Student: Which surface does this nanobody cover on its target, a DUF6794 domain-containing protein from Prevotellaceae?

Target: MARCPKTAAEAFKRLDKRLSEGEKKAIRDAEDMVEFHFSLGLWIRNYWIHTGERENLESLLKDVGEPEFLIGDMASSAILDAYQKHLKE

Starting nanobody: QVQLVESGGGLVQAGGSLRLSCAASGFTSDADSLWWYRQAPGKEREWVAAINIGEGETWYADSVKGRFTISRDNAKNTVYLQMNSLKPEDTAVYYCNVMVLIGLVLADRYWGQGTQVTVSA

Tutor: A mostly helical one. The binder's CDR1 and CDR2 loops surround target F38, while CDR3 covers a hydrophobic patch around target L19, L40 and W43. Numbering is sequential along each chain, not by an antibody scheme. All structures and binding effects here are computed, not measured.

Student: Binder G103 grazes target E23. What does G103S do?

Tutor: Predicted binding is essentially unchanged, so the starting design remains the incumbent, our best so far. Serine hydrogen-bonds to E23, but binder L104 loses its backbone bond there, perhaps an even trade.

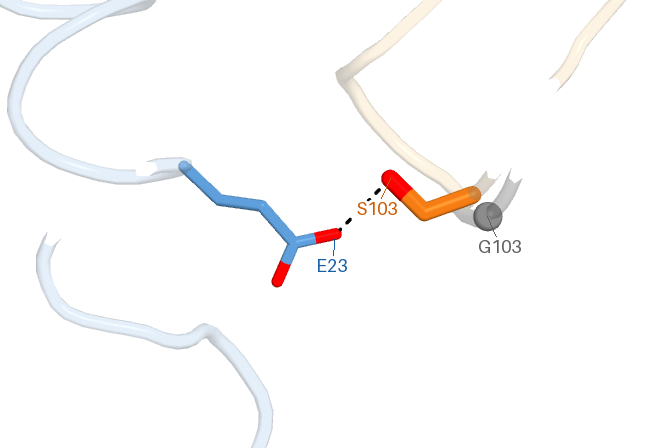
G103S beside target E23, with the old side chain gray, the new orange and target residues blue. In every panel, a dashed line is a polar contact in that particular model; the description keeps to bonds found in a majority of the models.

Student: And A50N, W59I and G103A? Binder A50 touches target F38, W59 covers V34, H37 and F38, and G103 skims E23.

Tutor: They are expected to reduce affinity sharply. No reliable bound arrangement emerges, so contacts cannot identify the cause.

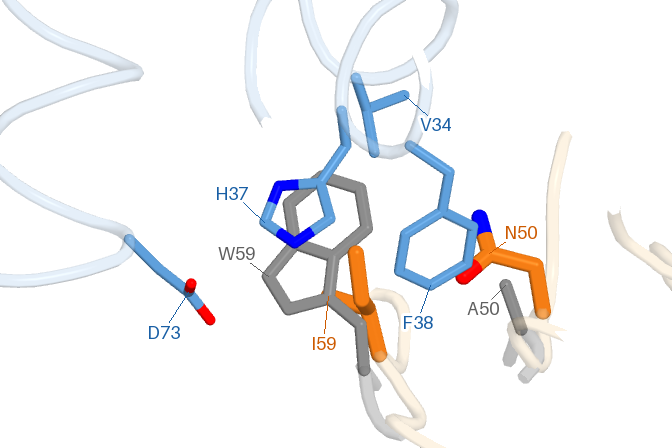
W59I and A50N with target V34, H37, F38 and D73.

Student: Binder W35 lies against target V34, E35 and F38. What about W35R?

Tutor: Predicted binding is far weaker, and the binder's placement becomes uncertain. Arginine probably cannot replace the broad ring against V34 and F38.

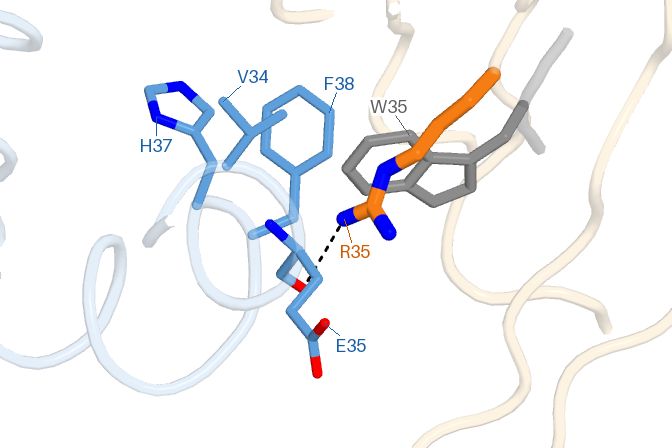
W35R with target V34, E35, H37 and F38.

Student: E57D with V100I? Binder E57 touches target F38 and salt-bridges R45, near D73; V100 has no lasting contact.

Tutor: The pair is computed to be unfavorable. The shorter aspartate loses the bridge and most F38 contact, which may contribute, while I100 stays uninvolved.

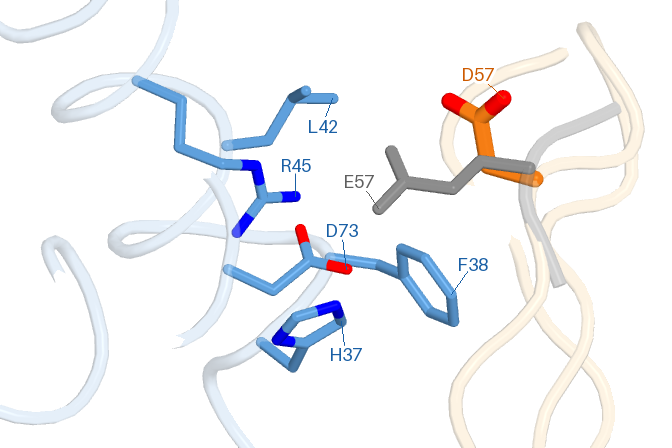
E57D with target H37, F38, L42, R45 and D73.

Student: What of L101Q, V105Y and R109D? Binder L101 meets target S39, V105 nestles among L19, E23, I27, F36 and L40, and R109 hydrogen-bonds to E35's backbone.

Tutor: This variant is predicted to weaken binding greatly and yields no dependable complex. Tyrosine might overfill valine's pocket, but no substitution is isolated.

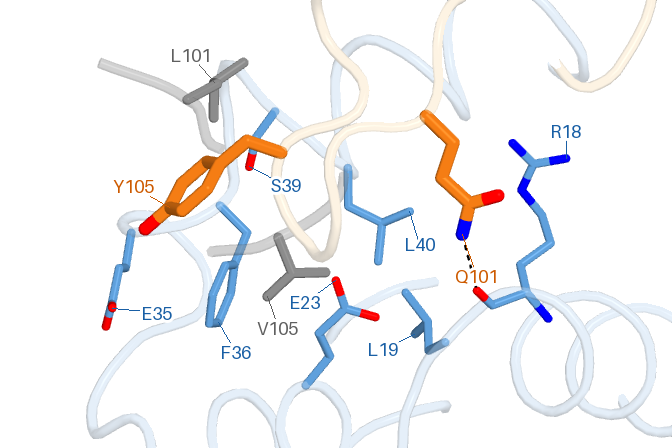
V105Y and L101Q with target L19, E23, F36, S39 and L40.

Student: And W59I alone, replacing the ring over target V34, H37 and F38?

Tutor: It is expected to enhance affinity and becomes the incumbent. Isoleucine retains H37 and F38, and binder E57 gains a hydrogen bond to H37, possibly because the smaller neighbor leaves room.

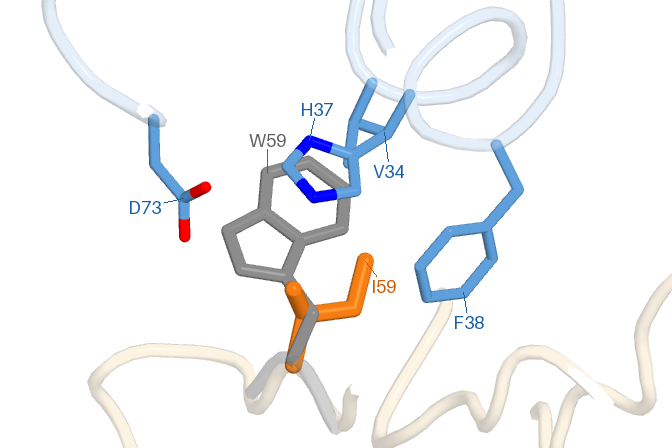
W59I with target V34, H37, F38 and D73.

Student: M99R with G103S? Binder M99 only brushes target E35 and F38, as G103 does E23.

Tutor: Predicted binding is stronger, and both carry forward. R99 bonds to E35's backbone and salt-bridges its side chain, binder R109 also bridges E35, and S103 hydrogen-bonds to E23. Polar partners plausibly suit these acids, though the credit cannot be divided.

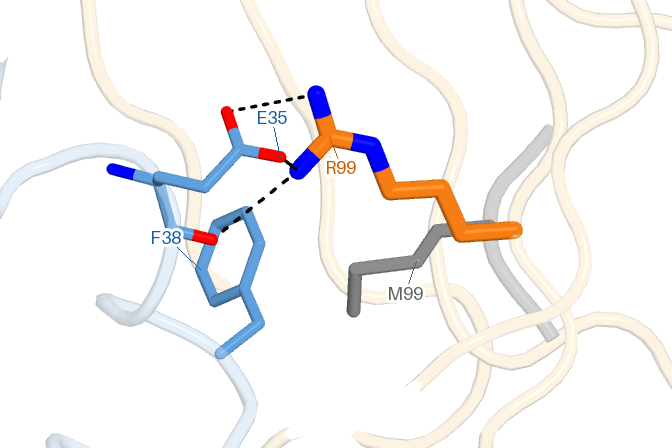
M99R with target E35 and F38.

Student: How about W35L and A50V? Binder W35 still covers target V34, E35 and F38, while A50 now hardly reaches F38.

Tutor: They are predicted to weaken binding. V50 meets F38, but L35 keeps only E35, and binder S33 loses F38. Valine apparently cannot make up for the missing ring.

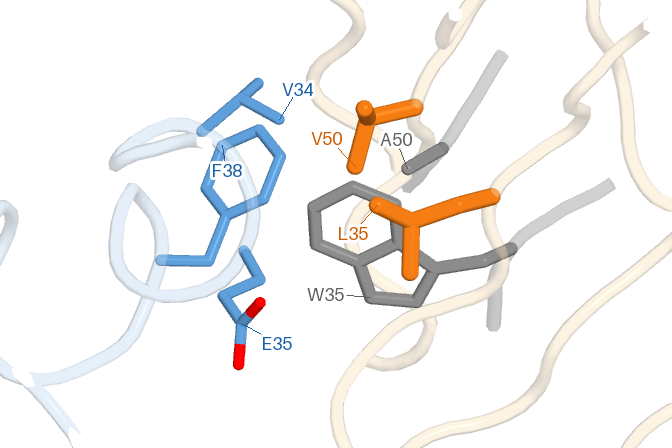
W35L and A50V with target V34, E35 and F38.

Student: Both binder arginines, R99 and R109, salt-bridge target E35. What happens with R99L and R109K?

Tutor: Expected affinity holds steady, and the incumbent stays. L99 scarcely contacts E35, but K109 keeps its bridge, suggesting one positive partner can suffice.

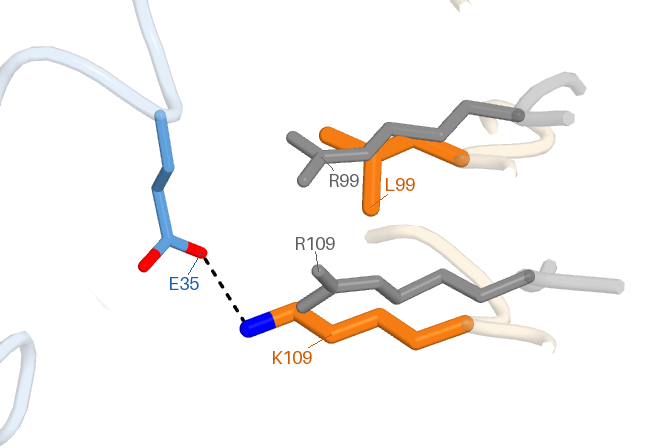
R99L and R109K with target E35.

Student: I59S with L104P? Binder I59 rests on target H37 and F38; L104 touches R18, L19 and W43, its backbone bonding to S39 and L40.

Tutor: That is computed to be highly unfavorable. Serine makes only glancing contacts, and proline keeps just the L40 bond. Lost hydrophobic packing is the likely cost.

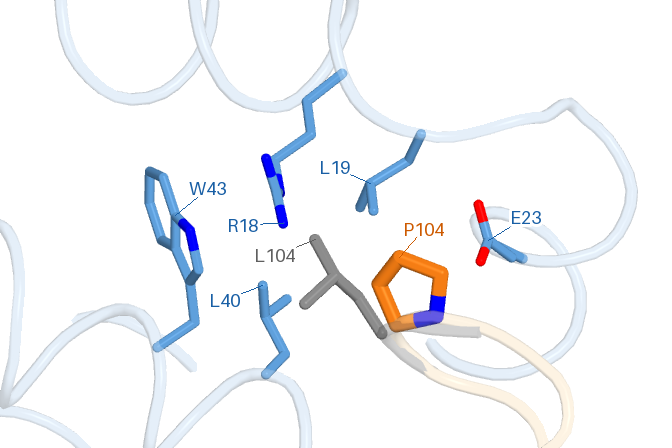
L104P with target R18, L19, E23, L40 and W43.

Student: And E57D with I59W? Both binder residues contact target H37 and F38, and E57 also bridges R45.

Tutor: Predicted binding is much weaker. D57 loses H37 and R45, tryptophan lies on H37 and D73 instead of F38, and binder R99 loses its salt bridge. These losses may compound.

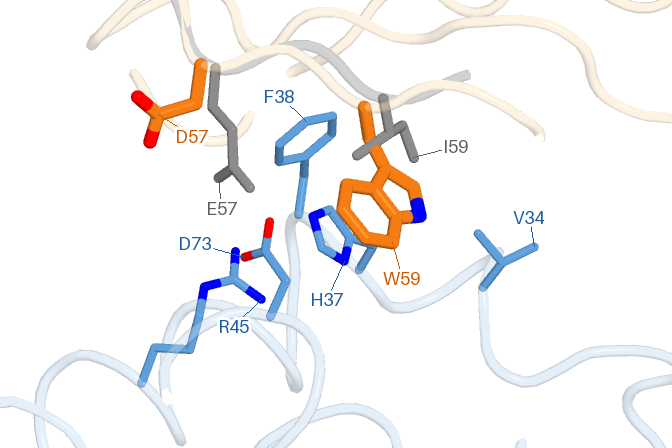
I59W and E57D with target V34, H37, F38, R45 and D73.

Student: S29P and E55G? Binder S29 has no stable contact, and E55 grazes target L42.

Tutor: They are computed to be neutral and are not kept. Neither new residue engages the target, consistent with peripheral positions.

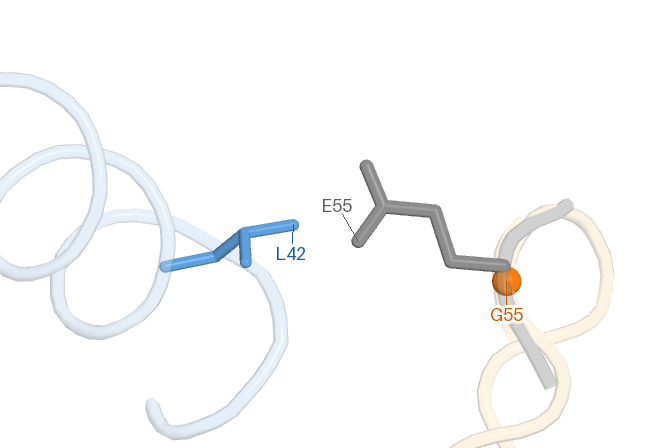
E55G with target L42.

Student: What about L104I and V105D? Binder L104 leans on target R18, L19 and W43, and V105 fills the pocket beside E23.

Tutor: They are expected to reduce affinity severely. I104 touches E23, L40 and W43. D105 gains a hydrogen bond to L40's backbone, but puts negative charge among hydrophobic residues and beside E23, probably the main penalty.

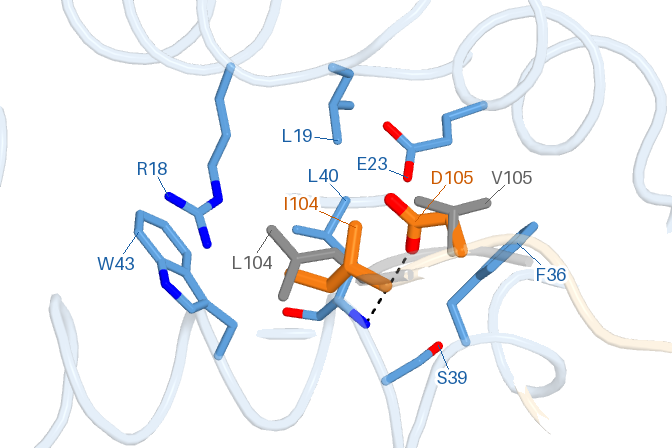
V105D and L104I with target L19, E23, F36, L40 and W43.

Student: Binder L101 sits against target S39. How does L101F fare?

Tutor: It is predicted to weaken binding. Phenylalanine finds no consistent contact, so the larger, flatter side chain seems a poor fit.

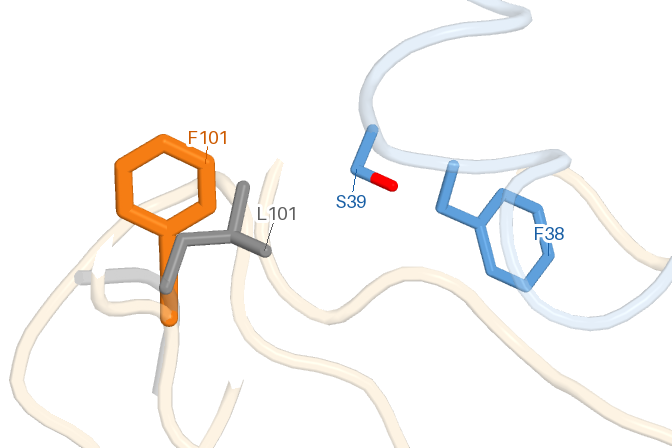
L101F with target F38 and S39.

Student: I59W with R109E, changing the binder's packing on target H37 and F38 and a bridge to E35?

Tutor: Predicted binding is weaker. Tryptophan trades F38 for V34, binder E57 loses its H37 bond, and E109 faces a like charge in E35. Either substitution could contribute.

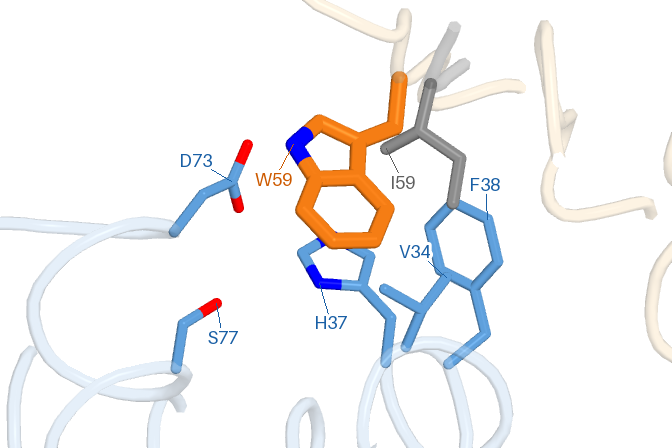
I59W with target V34, H37, F38, D73 and S77.

Student: W35H, E55F and V105N? Binder W35 covers target V34, E35 and F38, E55 skims L42, and V105 occupies its pocket.

Tutor: The combination is computed to be very unfavorable, with no trustworthy placement to interpret. Making two hydrophobic contacts more polar may be responsible.

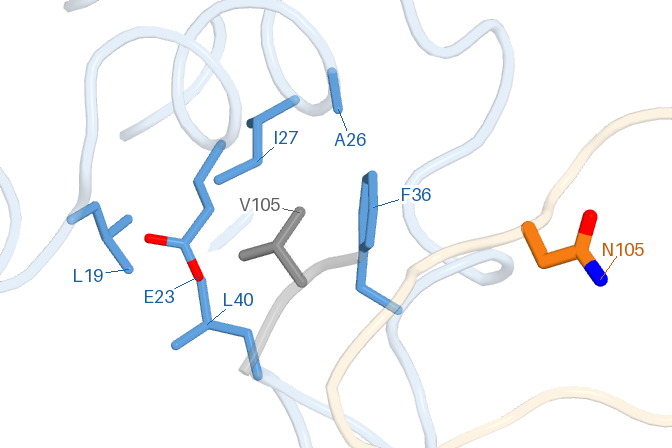
V105N laid onto the earlier design's pose, with target L19, E23, A26, I27, F36 and L40.

Student: N52E with I59W? Binder N52 and I59 both touch target F38, and I59 also H37.

Tutor: This is expected to reduce affinity. E52 keeps F38, whereas tryptophan settles on H37 and D73. Binder E57's bond to H37 disappears again, which casts suspicion on tryptophan.

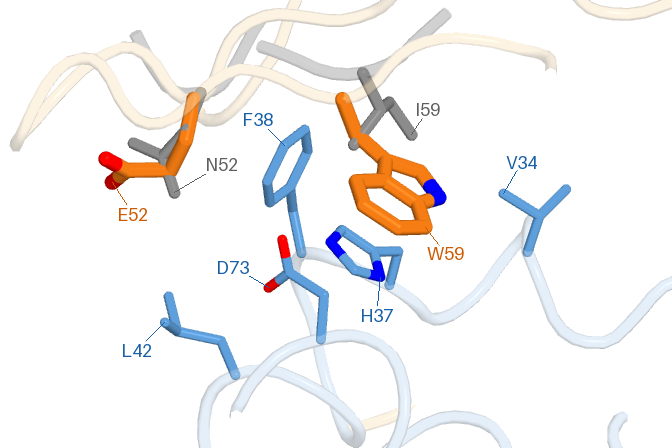
I59W and N52E with target V34, H37, F38, L42 and D73.

Student: And N52E, E57D and R109E? Binder N52 meets target F38, E57 engages H37, F38 and R45, and R109 bridges E35.

Tutor: Predicted binding hardly moves, so the incumbent stands. E52 retains F38, yet the salt bridges to R45 and E35 vanish. The contacts do not explain this tolerance, which cautions against calling those bridges essential.

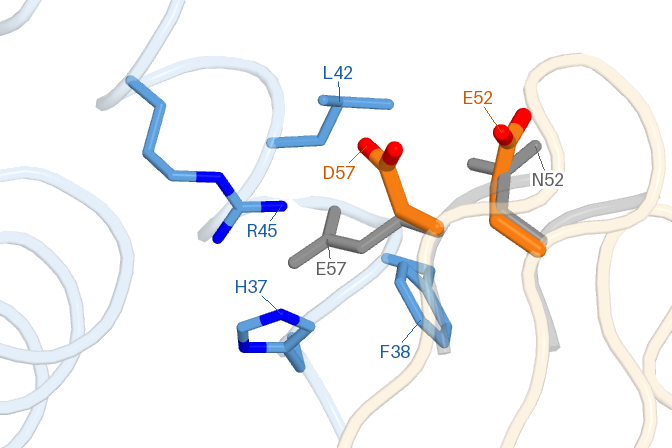
E57D and N52E with target H37, F38, L42 and R45.

Student: What of N52E, E55F and L104I? Binder N52 touches target F38, E55 brushes L42, and L104 lies on R18, L19 and W43.

Tutor: Together they are predicted to strengthen binding, and all join the incumbent. E52 keeps F38, F55 has no persistent contact, and I104 keeps L19, W43 and the backbone bond to L40. These contacts offer no clear reason for the gain.

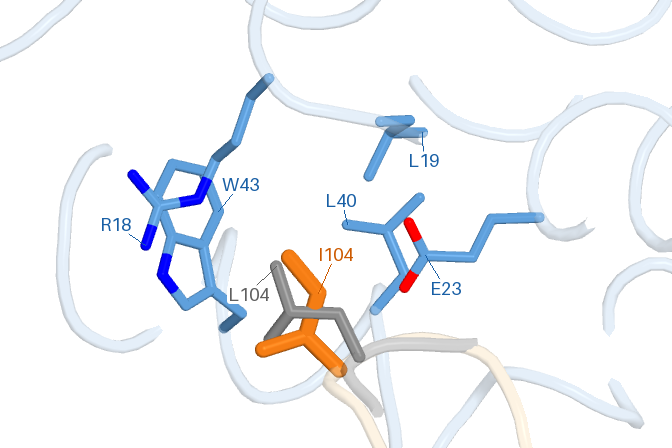
L104I with target R18, L19, E23, L40 and W43.

Student: Which design is best overall?

Tutor: That one, carrying N52E, E55F, W59I, M99R, G103S and L104I. Its interface is confidently modelled, and predicted binding is far stronger than at the start.

Final nanobody: QVQLVESGGGLVQAGGSLRLSCAASGFTSDADSLWWYRQAPGKEREWVAAIEIGFGETIYADSVKGRFTISRDNAKNTVYLQMNSLKPEDTAVYYCNVRVLISIVLADRYWGQGTQVTVSA

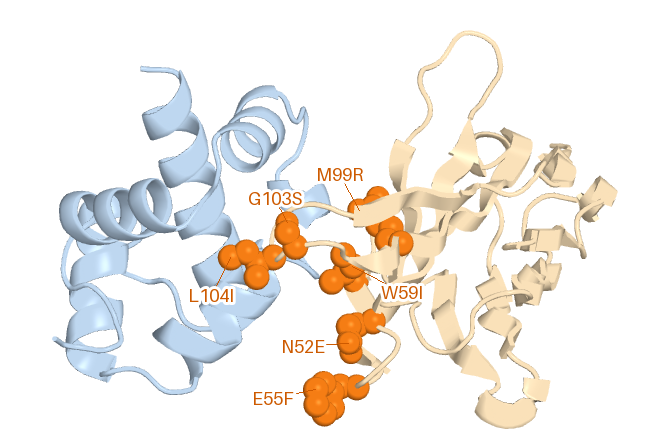
The final complex, target pale blue and binder pale orange, with side chains that differ from the start as orange spheres.

Student: So what does this target want from a binder?

Tutor: The predictions favor well-fitted hydrophobic packing at two sites. Around target F38, that means tryptophan at binder position 35 and isoleucine at 59, with glutamate at 57 reaching target H37 and R45. In CDR3, it means leucine at 101, leucine or isoleucine at 104 with its backbone paired to target L40, and valine at 105. Positive charge at 99 or 109 suits target E35, though it appears dispensable, and serine at 103 complements target E23.

They disfavor arginine at 35, tryptophan at 59 and phenylalanine at 101. On the less direct evidence of combined substitutions, they also argue against smaller residues at 35, serine at 59, proline at 104, and bulky, polar or charged residues at 105.